The target is the GTPase HflX from unclassified Candidatus Heimdallarchaeota.

Target sequence: MKSLKNLLFGKEFDKQVAFVGLQNAGKTTLVKHLKETPTEDSTTYVPTMGLSMERFSLGETEVIAADLGGQKSFRESFWKPLVEKSSAVCFVFDSADTAKVSEAGEVLETVLSWVHQNSTFLFLANKKDLENALALEEIIKQLGLKEKIKQRPHSFGVYQISALTGEGIEDSFEWLNEQLFKNKSTDVEKENN

Starting minibinder sequence: MEETIKIIKELKKIIKKLKKQLKEVEKTGKDPVFIAILKEQLKNMRKLRREEVRKLKKEKKKQ

Here is the predicted structure of the unmutated complex.
Amino acid sequence: MKSLKNLLFGKEFDKQVAFVGLQNAGKTTLVKHLKETPTEDSTTYVPTMGLSMERFSLGETEVIAADLGGQKSFRESFWKPLVEKSSAVCFVFDSADTAKVSEAGEVLETVLSWVHQNSTFLFLANKKDLENALALEEIIKQLGLKEKIKQRPHSFGVYQISALTGEGIEDSFEWLNEQLFKNKSTDVEKENN
Amino acid sequence: MEETIKIIKELKKIIKKLKKQLKEVEKTGKDPVFIAILKEQLKNMRKLRREEVRKLKKEKKKQ
């Protein structure tokens, strides 16, 4: 069932991507990297303890990045509405912060419970540039990603990236754009009929 | 009690930042989707603050 806002605003939320993940996982650096490629100004926000929200265009997609430090209890009130209304959710994970893997796993489970069945999920194993970063296979094992992918076999991507160096970002976002626009092909076919 | 006070203080900061951001975005008038998102977030944070304030009052009565 569509939310009342979707009915009133039409399809404005169909192309929205939400960025979530633990504080310091590199969401701010990733956003900065993405904005510098398509735009000339990326210094509009102060990285903050507590809250940072941005909305910007990346090609044909609208990105909303929400960074909320502090209490776990805020995530339900703050992230959930964004996640539930987004066409895709990018979960940014710190591959080098082994002390927070368990907490990241809990957050991942919670976020996945909010992601709409038809939405795309992109897991970004960030900070592959660091020497102590976990190998992708180890991340998949520790976070149970194989099981989670089986629950969403057509809309769950996993990519290693470095927001610092840019490695992996283009490939991951090409995959994301492909997922978001396959419904566009279907809609064109329906209109022709 | 001490945890509840900390949460309320954090919520006040979050609400203040959201109000400021909403005012700034409204001045441009160019992003009605972001305005709607900020308004919904502000509503949710205010509701959570009211719940925490109510919880604090109960905790103070027990002491």
């Amino acid at each position: 069932m569509k939310s009342l806002k979707n009915l009133l605003f039409g399809k404005e939320f169909d192309k929205q991507v939400a960025f979530v993940g633990l504080q310091n996982a590199g969401k701010t650096t990733l956003v900065k990297h993405l904005k510098e490629t398509p735009t000339e100004d990326s210094t509009t926000y102060v990285p903050t303890m507590g809250l940072s929200m941005e909305r910007f265009s990346l090609g044909e997609t609208e990105v909303i990045a929400a960074d909320l430090g502090g209490q776990k209890s805020f995530r339900e009130s703050f992230w959930k509405p964004l996640v539930e209304k987004s066409s895709a959710v990018c979960f940014v994970f710190d591959s080098a912060d082994t002390a927070k893997v368990s907490e990241a796993g809990e957050v991942l489970e919670t976020v996945l419970s909010w992601v709409h069945q038809n939405s795309t999920f992109l897991f970004l194993a960030n900070k592959k540039d660091l020497e102590n970063a976990l190998a992708l296979e180890e991340i998949i094992k520790q976070l149970g990603l194989k099981e989670k992918i089986k629950q969403r076999p057509h809309s769950f991507g996993v990519y290693q990236i470095s927001a610092l160096t840019g490695e992996g970002i283009e490939d991951s976002f090409e995959w994301l754009n492909e997922q978001l626009f396959k419904n566009k092909s279907t809609d064109v076919e329906k209109e022709n009929n | 009690m001490e945890e509840t006070i900390k949460i309320i203080k954090e919520l006040k900061k979050i609400i203040k930042k959201l109000k400021k951001q909403l005012k700034e975005v409204e001045k441009t008038g160019k992003d009605p989707v972001f305005i709607a998102i900020l308004k919904e977030q502000l509503k949710n944070m205010r509701k959570l603050r009211r719940e925490e304030v109510r919880k604090l009052k109960k905790e103070k009565k027990k002491q």

None of these binders has been made or assayed, and all structures and effects on binding are computed predictions.

## Mutant 1: I37M/L48M

I37M/L48M is predicted to bind worse than its parent, the starting design. In the parent's second helix, Ile37 rests against target Phe13 and Ile64, and Leu48 against target Phe74. Methionine is also hydrophobic but more flexible, and may fit these surfaces less snugly. The mutant cannot be placed reliably on the target, so its contacts are unknown.

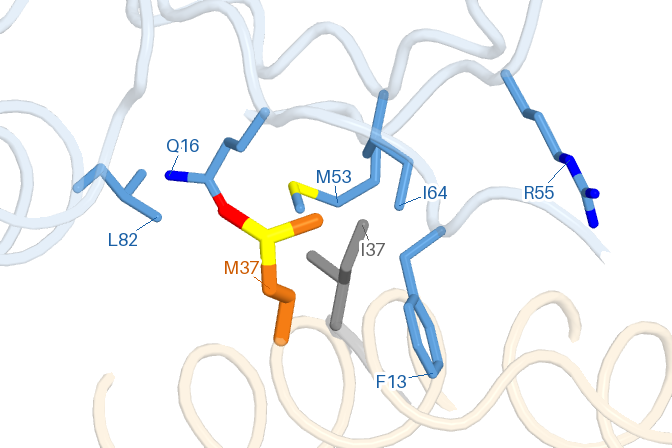
I37M beside target Phe13 and Ile64, with the old side chain gray, the new one orange and target residues blue. The close-ups each come from a single predicted structure, whose polar contacts are dashed; only those that persist from model to model count as bonds in the text.

## Mutant 2: E10Q/V33K

With E10Q/V33K, predicted affinity is lower. Glu10, in the binder's first helix, hydrogen-bonds to target Gln71 and touches Phe74, while binder Val33 lies against target Glu12 and Arg55. Glutamine can still hydrogen-bond, but a lysine beside Arg55 could be repelled. The binding mode is uncertain, and either substitution may be responsible.

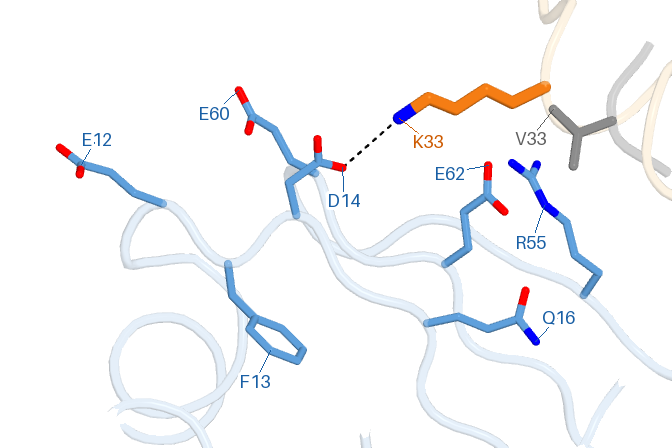
V33K with target Glu12, Arg55 and nearby residues.

## Mutant 3: I7E/L11V/F34V/N44W

For I7E/L11V/F34V/N44W, predicted affinity is much lower, and no dependable complex emerges. The parent's Ile7 and Leu11 contact target Phe74, its Phe34 covers target Met53, Glu54, Arg55 and Ile64, and its Asn44 hydrogen-bonds to the backbone of target Ser77. The substitutions plausibly strip away hydrophobic surface while putting a bulky ring in place of a small polar contact.

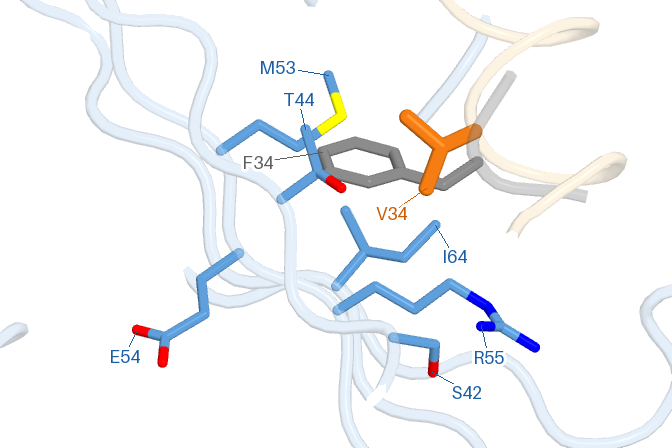
F34V with target Met53, Glu54, Arg55 and Ile64.

## Mutant 4: E40D/L48K

The E40D/L48K mutant is predicted to bind worse. Binder Glu40 has no persistent partner in this parent, whereas Leu48 meets target Phe74. A charged lysine on that hydrophobic ring is the likelier cause, though the substitutions are not separated and the mutant's placement is unresolved.

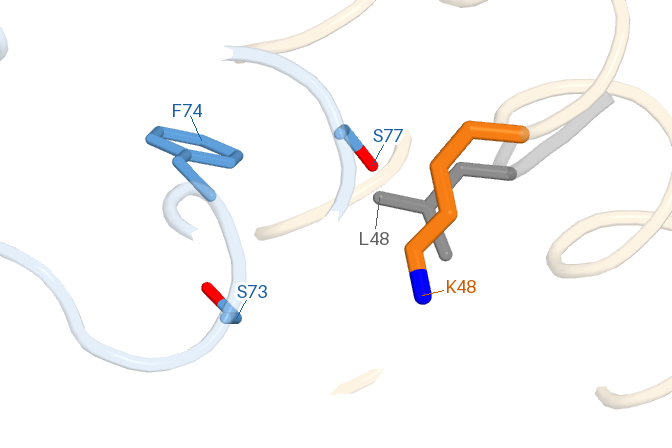
L48K near target Ser73, Phe74 and Ser77.

## Mutant 5: K17L/F34L

K17L/F34L gives lower predicted affinity. In the parent, Lys17 hydrogen-bonds to the backbone of target Met49 and leans on Leu51. Leucine cannot form that bond, and at binder position 34 it offers less surface than phenylalanine to the target strands carrying Met53 and Ile64. With no trustworthy model of the complex, these explanations remain tentative.

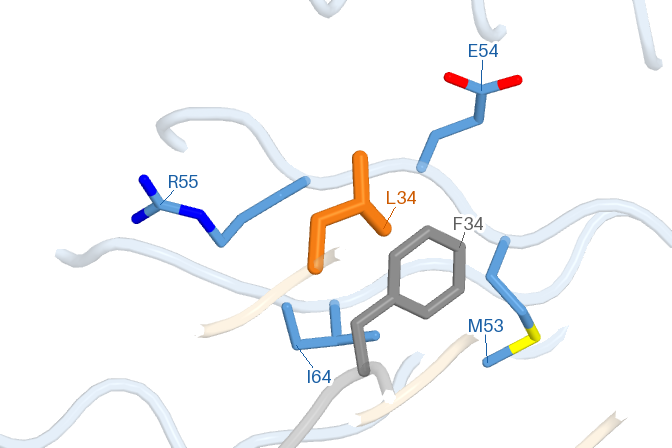
F34L facing target Met53, Glu54, Arg55 and Ile64.

## Mutant 6: F34Y/I37V

F34Y/I37V is predicted to bind better and becomes the parent. The binder shifts on the target. Tyr34 keeps the aromatic contact with target Met53, Arg55 and Ile64 but leaves Glu54. The smaller Val37 exchanges target Phe13 and Ile64 for Pro81, Leu82 and Lys85, a helical patch that may suit a compact hydrophobic group.

The first helix finds new partners too. Binder Glu10 leaves target Phe74 and hydrogen-bonds to Thr48, and binder Leu18 reaches target Phe78, while binder Ile7 and Ile14 lose their packing with target Gln71 and Leu68, respectively. Asp31, in the binder's loop, now lies near the like-charged target Glu62. The gain may reflect this whole rearrangement and cannot be assigned to one substitution.

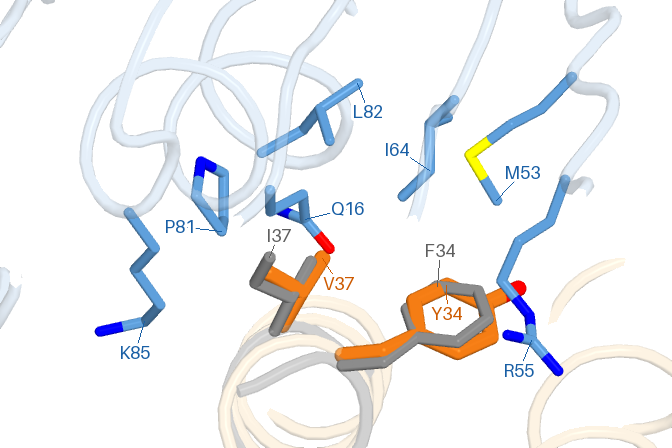
F34Y/I37V with target Arg55, Ile64, Pro81, Leu82 and Lys85, the old binder superposed on the new pose.

## Mutant 7: E10D/E40D

Predicted affinity is much lower for E10D/E40D, which has no well-defined binding mode. The parent's Glu10 hydrogen-bonds to target Thr48 and touches Met49. Its Glu40 now lies on target Pro81 and forms a salt bridge with Lys85, close to the like-charged Glu84. Aspartate keeps the charge but is one methylene shorter, so a partner may fall out of reach.

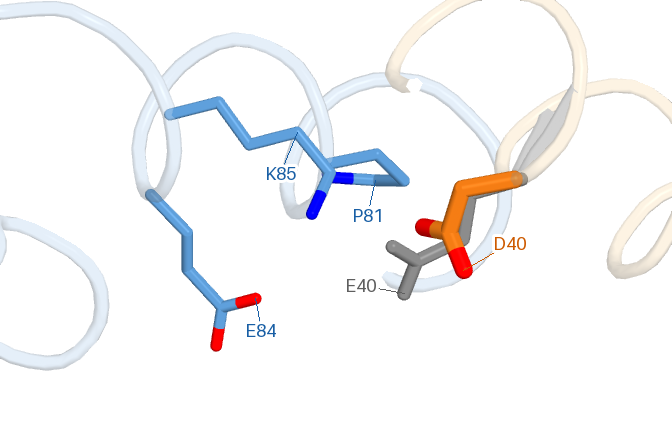
E40D with target Pro81, Glu84 and Lys85, the mutant overlaid on the parent's pose.

## Mutant 8: Q21V/V37L

Q21V/V37L is predicted to bind much worse. Binder Gln21 only grazes target Ser42, Thr43, Tyr45 and Met53, but Val37 sits directly against target Pro81, Leu82 and Lys85. Leucine may crowd that patch, and valine at position 21 gives up side-chain hydrogen bonding and favors helix less. The modelled complex is too uncertain to distinguish these possibilities.

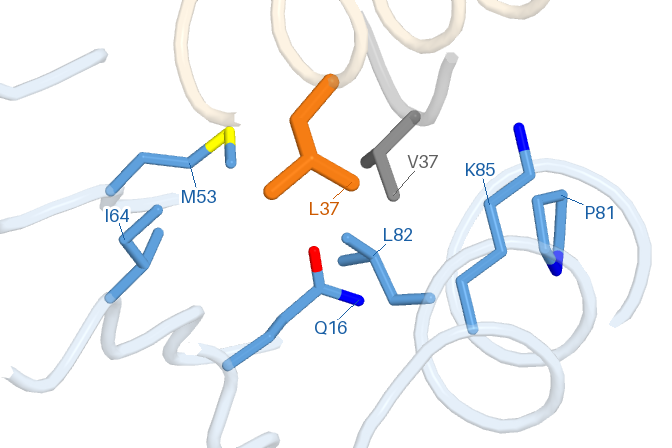
V37L beside target Pro81, Leu82 and Lys85.

## Mutant 9: L11R/Y34W/V37A/L48V

Combining L11R/Y34W/V37A/L48V leaves predicted affinity much lower, without a reliable placement. Binder Leu11 and Leu48 both contact target Phe74 in the parent, so one substitution brings charge to that ring and another trims its cover. Tryptophan may be too large for the site of binder Tyr34, and alanine too small for that of Val37. Their separate effects are unknown.

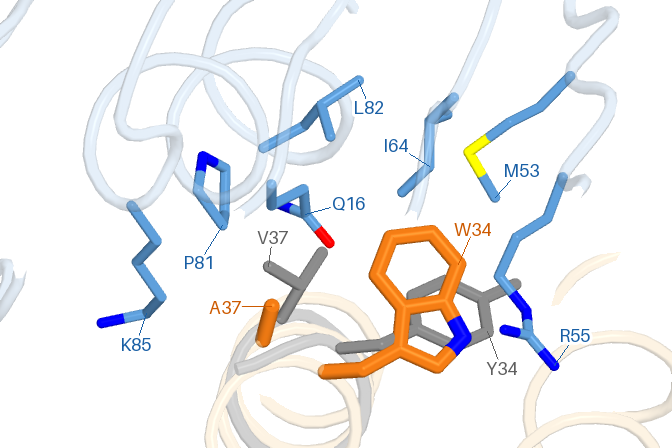
Y34W/V37A with target Met53, Arg55, Ile64, Pro81, Leu82 and Lys85, the mutant overlaid on the parent's pose.

## Mutant 10: L11M/A36L

The L11M/A36L mutant is predicted to bind much worse. The parent's Leu11 touches target Phe74, and its Ala36 lies against target Lys85. Methionine is a conservative replacement, whereas leucine at position 36 adds bulk that could disturb the lysine. No clear bound arrangement is available to support this inference.

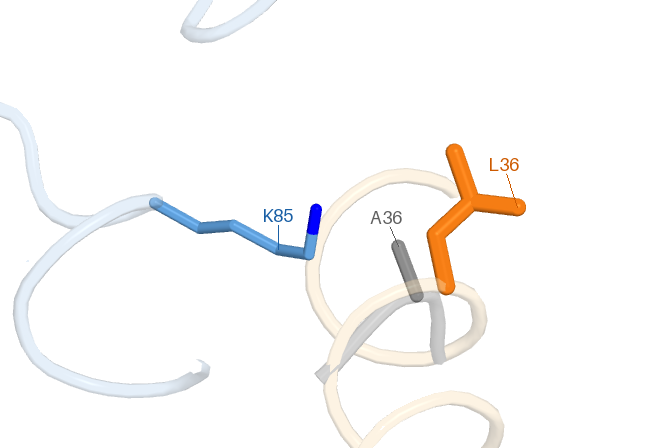
A36L next to target Lys85, the mutant overlaid on the parent's pose.

## Mutant 11: I14R/D31Y

With I14R/D31Y, predicted affinity is much lower. Binder Ile14 contacts target Val46 and Met49, whereas Arg14 meets Leu51 instead, bringing charge to a hydrophobic surface. Binder Tyr31 rests on target Glu62, ending both Asp31's like-charge approach to that residue and its salt bridge with target Arg55. Binder Met45 also loses target Ser77. The arginine is a plausible liability, although it is not tested alone.

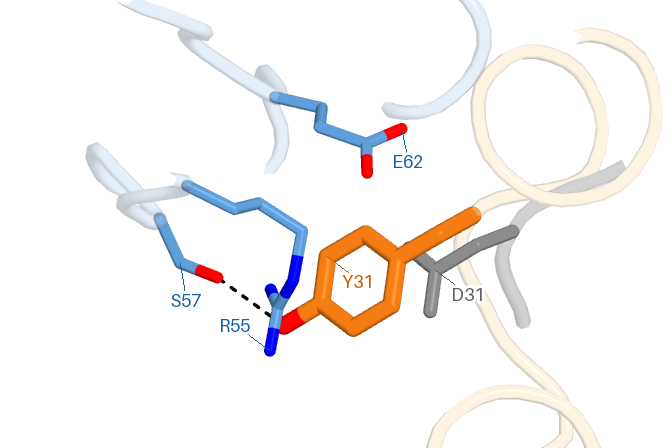
D31Y with target Arg55, Ser57 and Glu62.

## Mutant 12: I7T/E10D/I14L/A36S

Predicted affinity is higher for I7T/E10D/I14L/A36S, the new parent. Binder Leu14 keeps target Val46 and trades Met49 for Leu51 and Phe78, apparently fitting well among these hydrophobic residues. Binder Asp10 retains target Met49 and the hydrogen bond to Thr48, and adds Val46. Binder Ser36, still small, gains a hydrogen bond to target Lys85.

Binder Thr7 has no lasting contact, but Ile7 only brushed target Gln71 and Phe74. Binder Leu11 moves from target Phe74 to Met49. No substitution can be credited alone, yet the tolerance of E10D here points toward E40D as the problem in mutant 7.

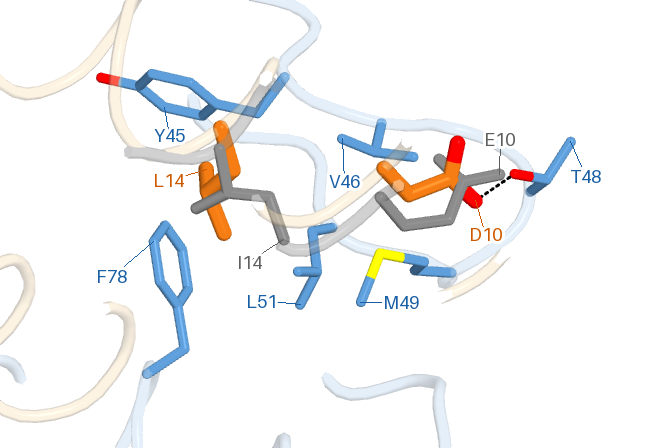
I14L and E10D with target Val46, Thr48, Met49, Leu51 and Phe78.

## Mutant 13: L18P/Q21D/V37A/L48F

L18P/Q21D/V37A/L48F is predicted to bind much worse, and its position on the target is unresolved. Proline probably distorts the binder's first helix where Leu18 meets target Phe78, and alanine offers less than Val37 to target Pro81, Leu82 and Lys85. Binder Gln21 and Leu48 only skim target Thr43 and Phe74, respectively, so their contacts explain little.

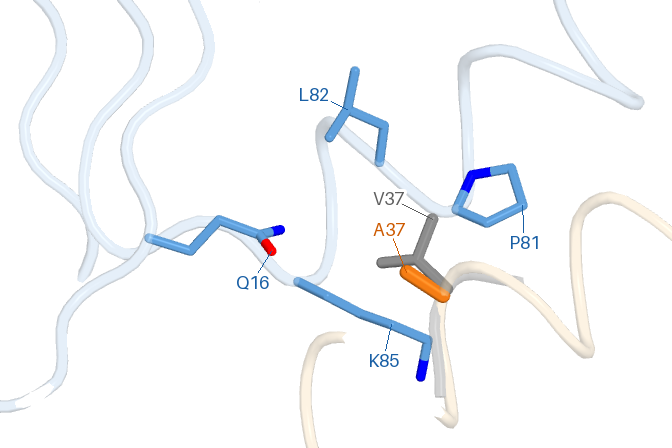
V37A with target Pro81, Leu82 and Lys85, the mutant overlaid on the parent's pose.

## Mutant 14: V25I/Y34H

V25I/Y34H has much lower predicted affinity. Binder Val25 makes only glancing contact with target Arg55, while Tyr34 lies against target Arg55 and Ile64. The smaller, more polar histidine may cover that surface poorly, though the complex is not modelled dependably and a contribution from V25I cannot be excluded.

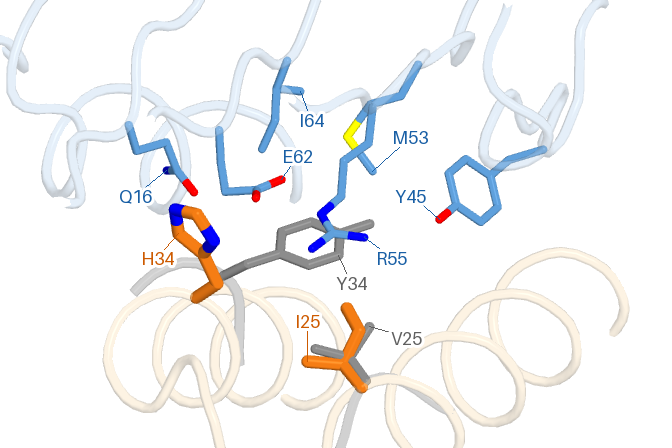
Y34H and V25I with target Arg55, Ile64 and nearby residues, the mutant overlaid on the parent's pose.

## Mutant 15: K17L/D31A

The K17L/D31A mutant is predicted to bind better and is carried forward. Binder Lys17's hydrogen bond to the backbone of target Tyr45 gives way to light contact of Leu17 with target Thr44, Tyr45 and Val46. Binder Ala31 rests on target Glu62, without Asp31's salt bridge to target Arg55 or its like-charge repulsion.

Binder Leu14 gains target Met49, and the backbone of binder Tyr34 hydrogen-bonds to target Gln16. Binder Leu11 and Gln41 lose target Met49 and Pro81, respectively. Relief of repulsion may help, but mutant 11 also removed it and is predicted to bind much worse. K17L likewise appeared in mutant 5, with a different partner and parent, so neither change is established as helpful alone.

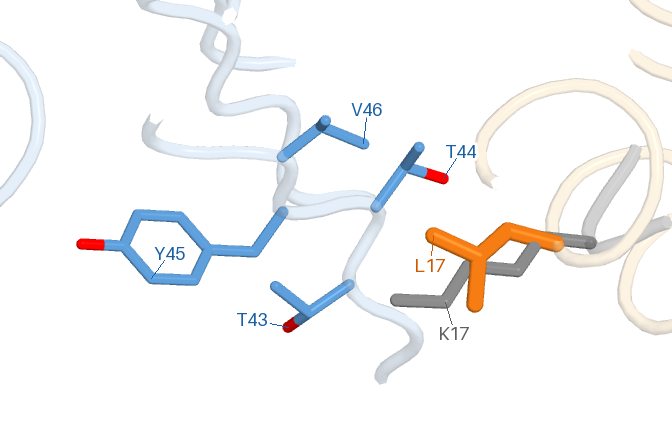
K17L alongside target Thr43, Thr44, Tyr45 and Val46.

## The final design and the target's preferences

Mutant 15 is the best design overall, carrying I7T/E10D/I14L/K17L/D31A/F34Y/A36S/I37V. It is predicted to bind much better than the starting design, with a confidently modelled interface.

Final sequence: MEETIKTIKDLKKLIKLLKKQLKEVEKTGKAPVYISVLKEQLKNMRKLRREEVRKLKKEKKKQ

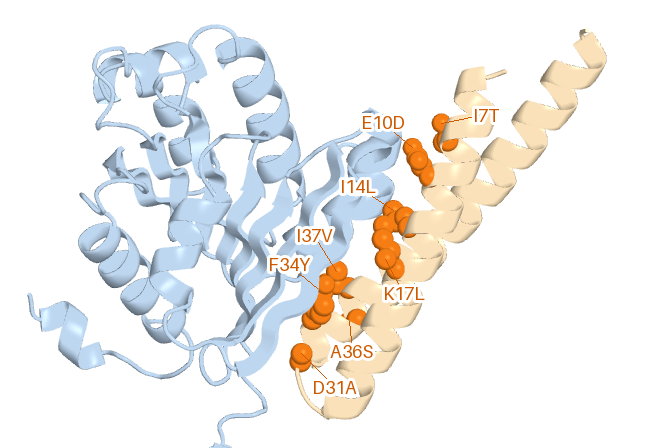
The final complex, with the target pale blue, the binder pale orange and side chains that differ from the start as orange spheres.

The predictions favor hydrophobic side chains over target Val46, Met49, Leu51, Phe74 and Phe78, a surface shared by binder Leu14, Leu18 and Met45. They also favor tyrosine at binder position 34, against target Arg55 and Ile64, paired with a compact valine at 37, against target Pro81, Leu82 and Lys85.

Polar contacts surround these patches. Binder Lys6 and Asp10 hydrogen-bond to target Thr48, and binder Gln21 to target Thr44. Binder Gln41 and Asn44 bond to the backbone of target Phe78 and Ser77, respectively. Target Lys85 is served by a small serine at binder position 36 and a long glutamate at 40, while a small, neutral residue at 31 appears to suit target Glu62.

The predictions argue against charge on the hydrophobic surface, proline within the first helix, bulk at binder position 36, shortening of Glu40, and resizing of Tyr34 or Val37. Because every mutant combines substitutions, these preferences are inferences from groups of changes.